Scientist: What is the target, and where does the binder sit?

Colleague: The target is YpeA, a bacterial acetyltransferase. The binder, a nanobody, is modelled against a helix and the strands and loops beside it. Structures and outcomes alike are computed rather than measured, so they may be mistaken.

Scientist: Here is the target sequence: MSKVSTTDGVQASEPAVIDEIRDADVEHVVALWETCGLARPWNDPHRDVDDARRNPTSTVLVAREQDAVVGTVLAGYEGHRGWLYYVAVAPDRQGTGLGRRLVAAAEDWLRGAGAHKVRLMVRTTNTGVLGFYASLGYADAECTVLGRDLSR

And the starting nanobody: QVQLQESGGGLVQPGGSLRLSCAASGFTFSNFWMSWVRQAPGEGREWVSSISGYGYLIYYADSVKGRFTIARDNVKNTLYLLMDSLKSDDTAVYYCARIRGRRGEPDSWGQGTQVTVSS

Here is the predicted structure of the unmutated complex.
Amino acid sequence: MSKVSTTDGVQASEPAVIDEIRDADVEHVVALWETCGLARPWNDPHRDVDDARRNPTSTVLVAREQDAVVGTVLAGYEGHRGWLYYVAVAPDRQGTGLGRRLVAAAEDWLRGAGAHKVRLMVRTTNTGVLGFYASLGYADAECTVLGRDLSR
Amino acid sequence: QVQLQESGGGLVQPGGSLRLSCAASGFTFSNFWMSWVRQAPGEGREWVSSISGYGYLIYYADSVKGRFTIARDNVKNTLYLLMDSLKSDDTAVYYCARIRGRRGEPDSWGQGTQVTVSS
């Protein structure tokens, strides 16, 4: 009676494991950011990874299935707020709960670094993800983000 | 008001297994990193393992990696340490600790539970 609920895919692969980035992950992480549209021509994603790893209150968390990188989040604490960047889930793993697990792991990491609040920014052209973050308890901080380029 | 109570220690033979538990109360358990720390006779305290509040981030000392498993149950407010392949070097009092940061700065401790591995 067993073929009851089957479905293809019943034999789930091992759940993704979340851990801090390793050297072997870096090229896979950058490739995922490009696939997810998070890499910009004016930013060097390799430098972003290196800077996050060197700063003692920031990190890149990676979700792996075996050796495949299927998700990321960059978490940083600058002494006042925790911040999330580069929240990425491979397209074929979206809608599976992986993004929720990545954000939860990043929140844990930030608590360990001393943060008591966390924020993130959503580009005005990417309103489709607002429902996701709302489901995790994130709300509009009622701030406008203003920037200036200090390299020029 | 923070209370941590370890249990599950005992005498086992080398190669044996043991499960330690730590009942936590007086704080929001899921908001805190938790650790196991041990102290062998005549030695300082040695960090064993840490687990993040939601349980997604887990770290082990090299001396126990592959043999010990840390876990938490945030519904029961309980921390666990599953110890396999025990060796005489694992003999120690094991403490459950609530920590600031990811390791190394406990702000609350339990009374400890004795683990003795002897042939």
């Amino acid at each position: 009676m067993s073929k009851v609920s089957t479905t293809d895919g019943v034999q789930a692969s091992e759940p993704a494991v979340i851990d801090e980035i390793r050297d072997a992950d870096v090229e896979h992480v950058v490739a995922l950011w490009e696939t997810c549209g998070l890499a910009r021509p004016w930013n060097d994603p390799h430098r972003d990874v290196d800077d996050a790893r060197r700063n003692p209150t920031s990190t890149v968390l990676v979700a792996r299935e075996q050796d495949a990188v299927v998700g990321t989040v960059l978490a940083g604490y600058e002494g006042h707020r925790g911040w999330l960047y580069y929240v990425a889930v491979a397209p074929d793993r979206q809608g599976t709960g992986l993004g929720r697990r990545l954000v939860a792991a990043a929140e844990d990491w930030l608590r360990g670094a001393g943060a008591h609040k966390v924020r993130l920014m959503v580009r005005t052209t990417n309103t489709g993800v607002l429902g996701f973050y709302a489901s995790l308890g994130y709300a509009d901080a009622e701030c406008t983000v203003l920037g200036r380029d200090l390299s020029r | 008001q923070v209370q941590l109570q370890e249990s599950g220690g005992g005498l086992v033979q080398p190669g044996g297994s043991l499960r330690l538990s730590c009942a936590a109360s007086g704080f929001t358990f899921s908001n805190f990193w938790m650790s196991w720390v041990r102290q062998a006779p005549g030695e300082g305290r040695e960090w064993v393992s840490s687990i993040s509040g939601y349980g997604y981030l887990i770290y082990y000392a090299d001396s126990v990696k592959g043999r010990f498993t840390i876990a938490r149950d945030n519904v029961k407010n309980t921390l666990y340490l599953l110890m396999d392949s025990l060796k005489s070097d694992d003999t120690a009092v094991y403490y459950c600790a609530r920590i600031r940061g990811r390791r190394g700065e406990p702000d609350s401790w339990g009374q400890g539970t004795q683990v003795t591995v002897s042939s």

How do they meet?

Colleague: Mostly through CDR2. The binder's Ser52 and the backbone of Gly53 and Tyr54 hydrogen-bond to target Asp108. Binder Trp33, Tyr56 and Leu57 lie against the same helix, while Tyr59 hydrogen-bonds to target Glu20.

Scientist: What happens with asparagine 31 to tryptophan and glycine 55 to alanine in the binder?

Colleague: Computed binding goes up, and this candidate becomes the parent sequence. In CDR1, Asn31 only grazes target Arg111, whereas tryptophan rests against Arg111 and His116. Position 55 still just brushes target Asp108. Binder Tyr56 and Tyr59 gain hydrogen bonds to target Asp108 and Asp19 respectively, though Trp33 loses its own. Neither mutation can be credited alone.

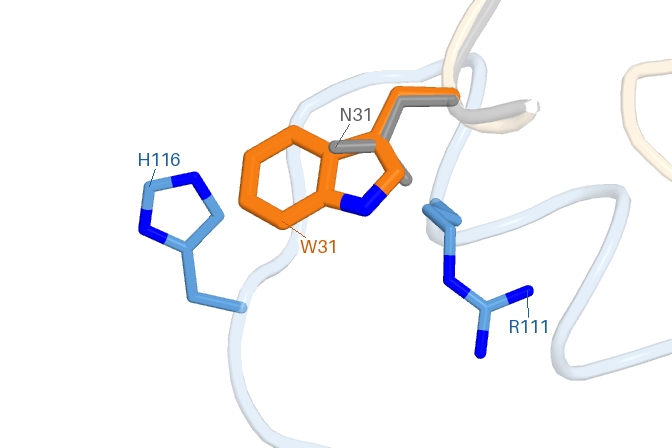
Asparagine 31 to tryptophan beside target Arg111 and His116, with the old side chain gray, the new one orange and target residues blue. Dashes in these pictures mark polar contacts in a single prediction; a bond that most other predictions lack is treated as absent in the text.

Scientist: And alanine 55 to glycine with proline 106 to phenylalanine?

Colleague: That is a far poorer predicted binder, with no reliable placement on the target. Ala55 lightly touches target Asp108, and Pro106 in CDR3 has no lasting contact, so contacts explain little. Both mutations could loosen their loops.

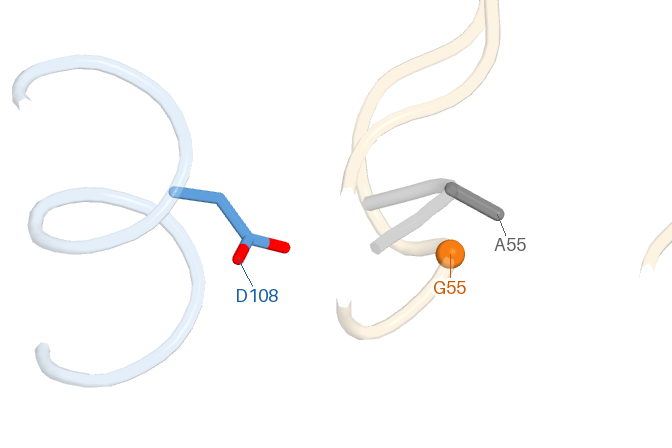
Alanine 55 to glycine near target Asp108.

Scientist: What about tyrosine 56 to tryptophan with tyrosine 59 to asparagine?

Colleague: It scores far below the parent sequence, and its position is uncertain. Tyr56 normally lies against target Ala104, Ala105 and Asp108, while Tyr59 hydrogen-bonds to target Asp19 and Glu20. Asparagine may be too short to reach that strand, but the effects aren't separated.

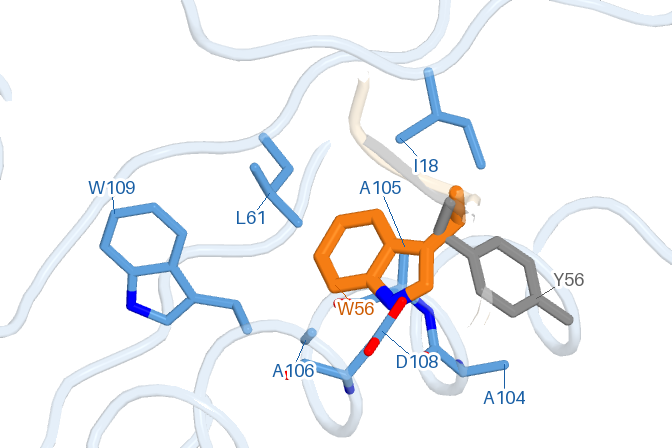
Tyrosine 56 to tryptophan, overlaid on the parent pose, near target Ala104, Ala105 and Asp108.

Scientist: Suppose we combine tryptophan 31 to aspartate, leucine 57 to phenylalanine and glutamate 105 to leucine.

Colleague: That candidate comes out ahead in the prediction, and all three mutations carry forward. Asp31 trades packing against target Arg111 and His116 for a salt bridge to Arg111. Leu57 touches target Ile18, Asp19 and Leu61; phenylalanine meets Leu61, Asp108 and Trp109, a largely hydrophobic patch that plausibly suits a ring. Binder position 105 makes no consistent contact either way.

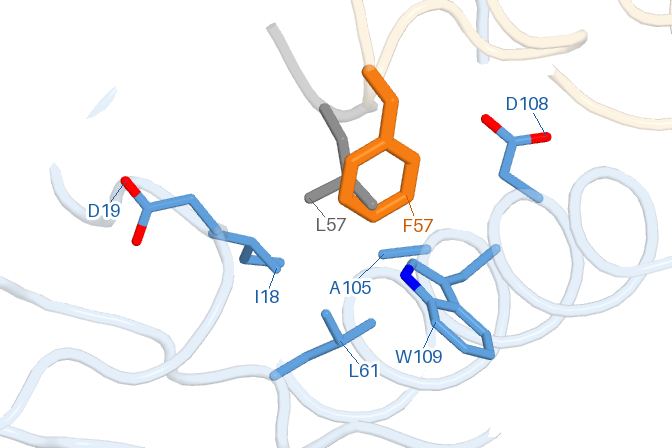
Leucine 57 to phenylalanine near target Leu61, Asp108 and Trp109.

Scientist: How does tyrosine 56 to tryptophan fare with glycine 101 to tyrosine?

Colleague: Computed binding goes down. Trp56 keeps tyrosine's contacts and adds packing against target Arg101 and Asp108. In CDR3, binder Gly101 skims target Arg111 and Gly112, while its replacement leans on Gly114. The added contacts don't explain the decline; perhaps the loop needs glycine's flexibility.

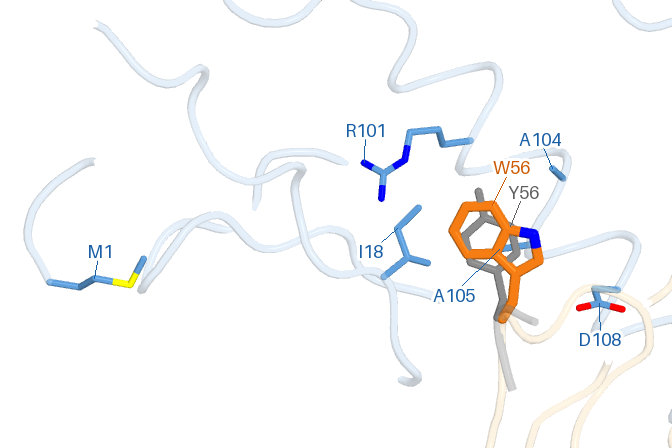
Tyrosine 56 to tryptophan near target Ile18, Arg101 and Asp108.

Scientist: And tyrosine 54 to histidine alone?

Colleague: It is predicted to be neutral, so tyrosine stays. Either ring sits against target Asp108, with a backbone hydrogen bond to it. Histidine adds a side-chain bond, but the backbone of binder Ala55 and Tyr56 stops bonding to that aspartate, so gain and loss may cancel.

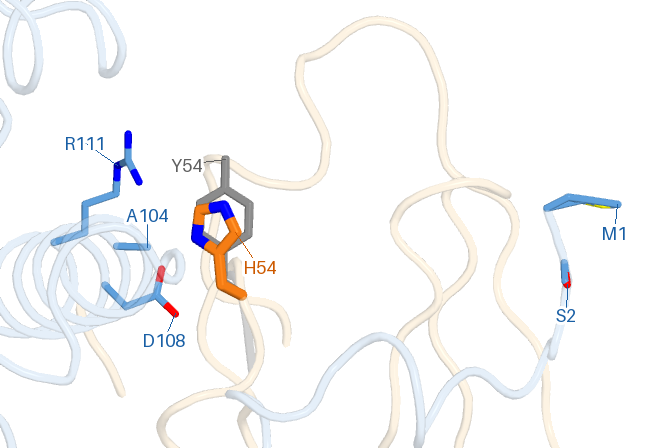
Tyrosine 54 to histidine near target Asp108 and Arg111.

Scientist: What of aspartate 31 to proline, serine 52 to glycine and tyrosine 59 to histidine?

Colleague: Together they are predicted to be deleterious. Proline touches target Arg111 but cannot form the salt bridge. Glycine lacks the hydroxyl that bonds to target Asp108, and His59 loses tyrosine's faint contact with target Glu20. The missing polar interactions are the likely cost.

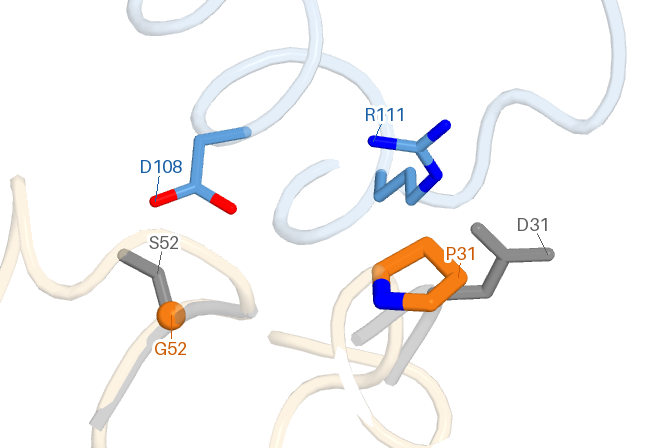
Aspartate 31 to proline and serine 52 to glycine beside target Asp108 and Arg111.

Scientist: How about aspartate 31 to asparagine with glycine 53 to leucine?

Colleague: Computed binding goes down sharply, and no dependable complex emerges. Asparagine removes the charge facing target Arg111, although the starting nanobody docks with it. That casts suspicion on leucine, which may crowd the turn where Gly53 passes target Asp108.

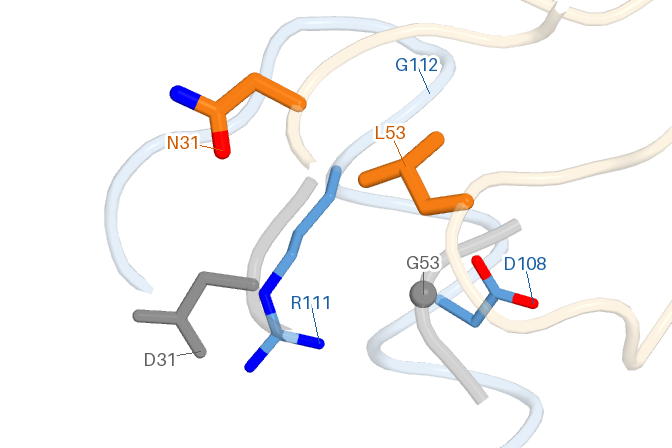
Glycine 53 to leucine and aspartate 31 to asparagine near target Asp108, Arg111 and Gly112.

Scientist: Take alanine 55 to arginine, tyrosine 56 to glutamate and arginine 100 to alanine.

Colleague: This candidate comes out far behind in the prediction, without a settled pose. In the parent sequence, Ala55 and Tyr56 offer backbone hydrogen bonds to target Asp108, while binder Arg100 has no steady partner. Glutamate removes the ring covering target Ile18, Ala104 and Ala105, and might repel Asp108.

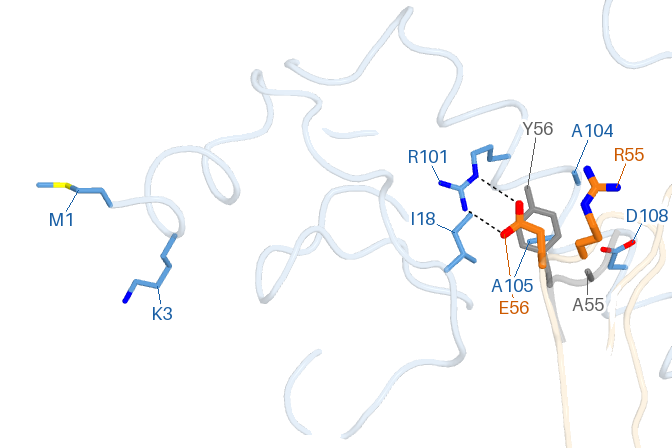
Tyrosine 56 to glutamate and alanine 55 to arginine near target Ala104, Ala105 and Asp108.

Scientist: What follows from aspartate 31 to serine, serine 52 to tyrosine and glycine 101 to aspartate?

Colleague: A much poorer predicted binder, which cannot be placed with confidence. Serine cannot keep the salt bridge to target Arg111, and tyrosine is probably too bulky where Ser52 bonds to target Asp108. Aspartate also adds a charged side chain where binder Gly101 skims the helix end.

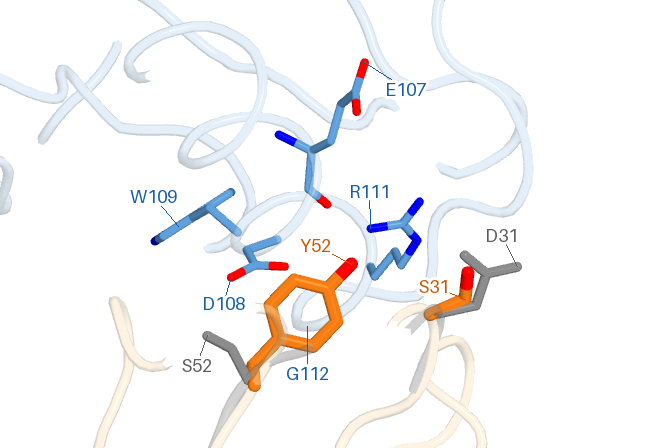
Serine 52 to tyrosine and aspartate 31 to serine, overlaid on the parent pose, near target Asp108 and Arg111.

Scientist: And phenylalanine 57 to leucine by itself?

Colleague: It scores below the parent sequence. Leucine still reaches target Leu61 and Trp109 but loses the contact with Asp108. This isolates position 57, and suggests that the larger, flat ring fills the space better.

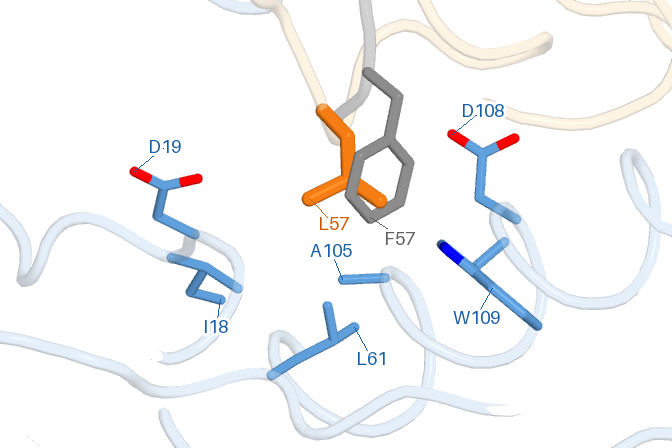
Phenylalanine 57 to leucine beside target Leu61, Asp108 and Trp109.

Scientist: What about alanine 55 to leucine, tyrosine 56 to tryptophan and arginine 102 to threonine?

Colleague: The combination is predicted to be deleterious. Positions 55 and 56 keep their backbone bonds to target Asp108, and tryptophan again broadens the packing. But binder Arg102 hydrogen-bonds to the backbone of target Trp109 and Gly112, whereas threonine merely brushes Ala113. That loss may contribute.

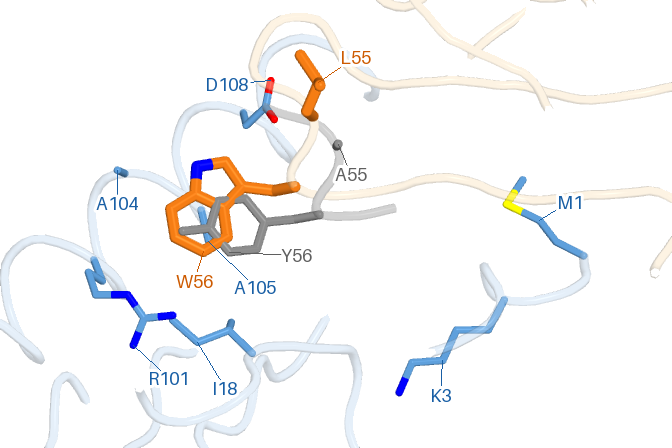
Tyrosine 56 to tryptophan and alanine 55 to leucine near target Arg101, Ala104 and Asp108.

Scientist: How does arginine 102 to histidine compare?

Colleague: Computed binding is about unchanged, and arginine is retained. Histidine preserves packing against target Trp109 and Gly112, adds Ala113, and hydrogen-bonds to the backbone of Trp109 and Ala113. A full positive charge seems unnecessary in this arrangement.

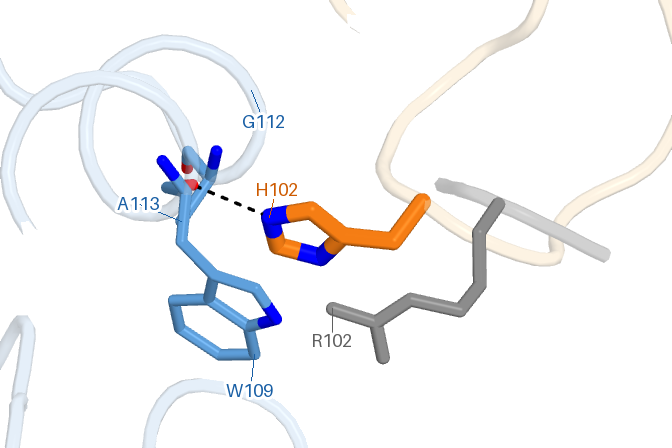
Arginine 102 to histidine beside target Trp109, Gly112 and Ala113.

Scientist: And alanine 55 to glycine, tyrosine 56 to arginine and phenylalanine 57 to leucine?

Colleague: That candidate scores far below the parent sequence, with no trustworthy docking. It removes the rings lying against target Ile18, Ala104, Ala105, Leu61 and Trp109, and glycine may loosen the backbone bonded to Asp108. Leucine alone costs less, so the other mutations probably add to the damage.

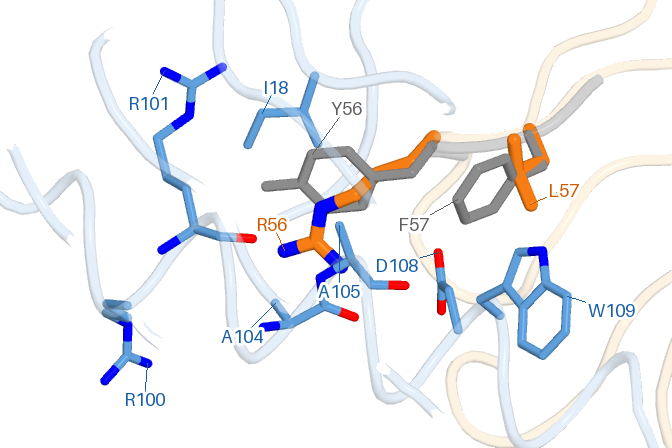
Tyrosine 56 to arginine and phenylalanine 57 to leucine, overlaid on the parent pose, near target Ile18, Ala105 and Trp109.

Scientist: What does isoleucine 99 to glutamine do?

Colleague: It is predicted to be beneficial, and joins the parent sequence. Neither side chain makes lasting contact with the target. However, neighboring binder Arg100 now hydrogen-bonds to the backbone of target Arg111 and rests against Ala113 and Gly114. The effect looks indirect, perhaps through a reshaped CDR3.

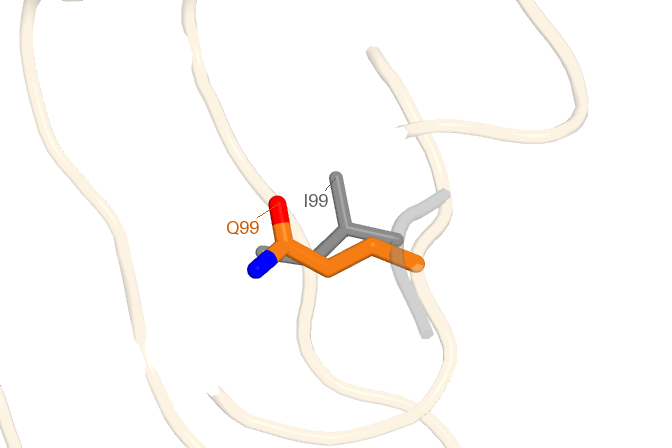
Isoleucine 99 to glutamine, with no target residue near enough to draw.

Scientist: Consider phenylalanine 57 to tyrosine, glycine 101 to aspartate and arginine 102 to lysine.

Colleague: Computed binding goes down steeply, and the nanobody shifts. Tyr57 hydrogen-bonds to the backbone of target Ala105 but leaves Leu61. Binder Gly101's backbone bond to target Gly112 disappears, as does the salt bridge that Arg102 makes to target Glu20 in the current parent sequence; both replacements simply rest on Gly112. Binder Tyr59 also releases target Asp19. These losses apparently outweigh a regained salt bridge between binder Asp31 and target Arg111.

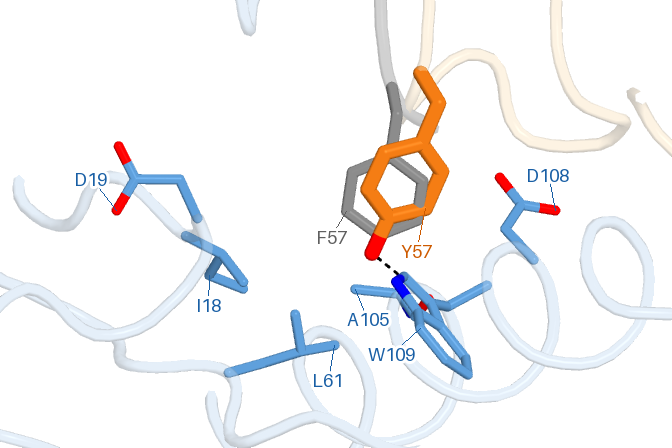
Phenylalanine 57 to tyrosine near target Leu61, Ala105 and Trp109.

Scientist: What about tryptophan 33 to lysine, tyrosine 56 to lysine and phenylalanine 57 to valine?

Colleague: It is a far poorer predicted binder, and its placement is unresolved. Trp33 only grazes the helix, but Tyr56 and Phe57 cover target Leu61, Ala104, Ala105 and Trp109. Charged lysine and short valine are unlikely to replace that broad nonpolar contact.

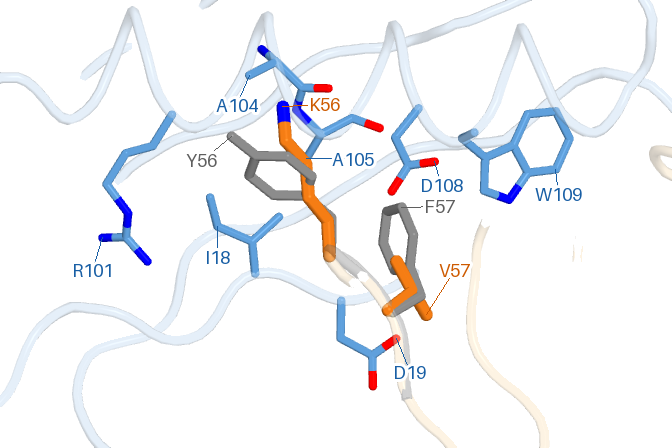
Phenylalanine 57 to valine and tyrosine 56 to lysine, overlaid on the parent pose, near target Ala104, Ala105 and Trp109.

Scientist: Which candidate is best overall?

Colleague: The one carrying Asp31, Ala55, Phe57, Gln99 and Leu105. It is a far better predicted binder than the start, with a confidently modelled interface: QVQLQESGGGLVQPGGSLRLSCAASGFTFSDFWMSWVRQAPGEGREWVSSISGYAYFIYYADSVKGRFTIARDNVKNTLYLLMDSLKSDDTAVYYCARQRGRRGLPDSWGQGTQVTVSS

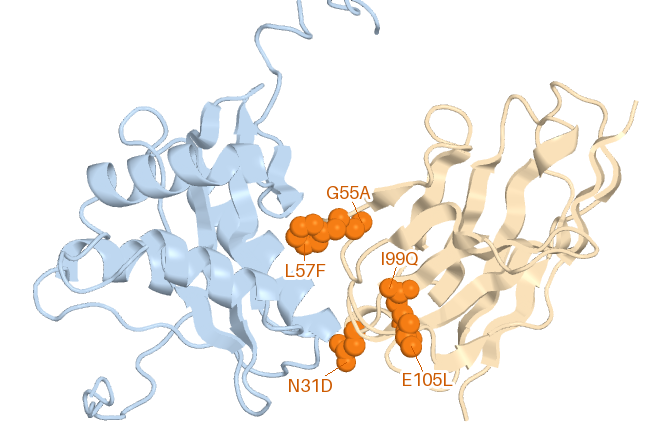
The whole final complex, with the target pale blue, the binder pale orange and side chains that differ from the start as orange spheres.

Scientist: So what does this target want from a binder?

Colleague: The predictions favor a CDR2 wrapped around target Asp108, hydrogen-bonding through Ser52 and the backbone of positions 53 to 56. That appears to suit small residues at 52, 53 and 55, with tyrosine or histidine at 54. They also favor Tyr56 over the helix's alanines, Phe57 against target Leu61 and Trp109, and Tyr59 reaching target Asp19.

In CDR3, Gln99 seems to help Arg100 and Gly101 meet the helix end, while Arg102 and Arg103 form salt bridges to target Glu20. Binder Asp31 and Leu105 are carried along without separate evidence of benefit.

The predictions argue against leucine at binder position 57. Less certainly, since those mutations come in groups, they discourage bulk at 52 or 53, tryptophan or charge at 56, and replacing the binder's Gly101.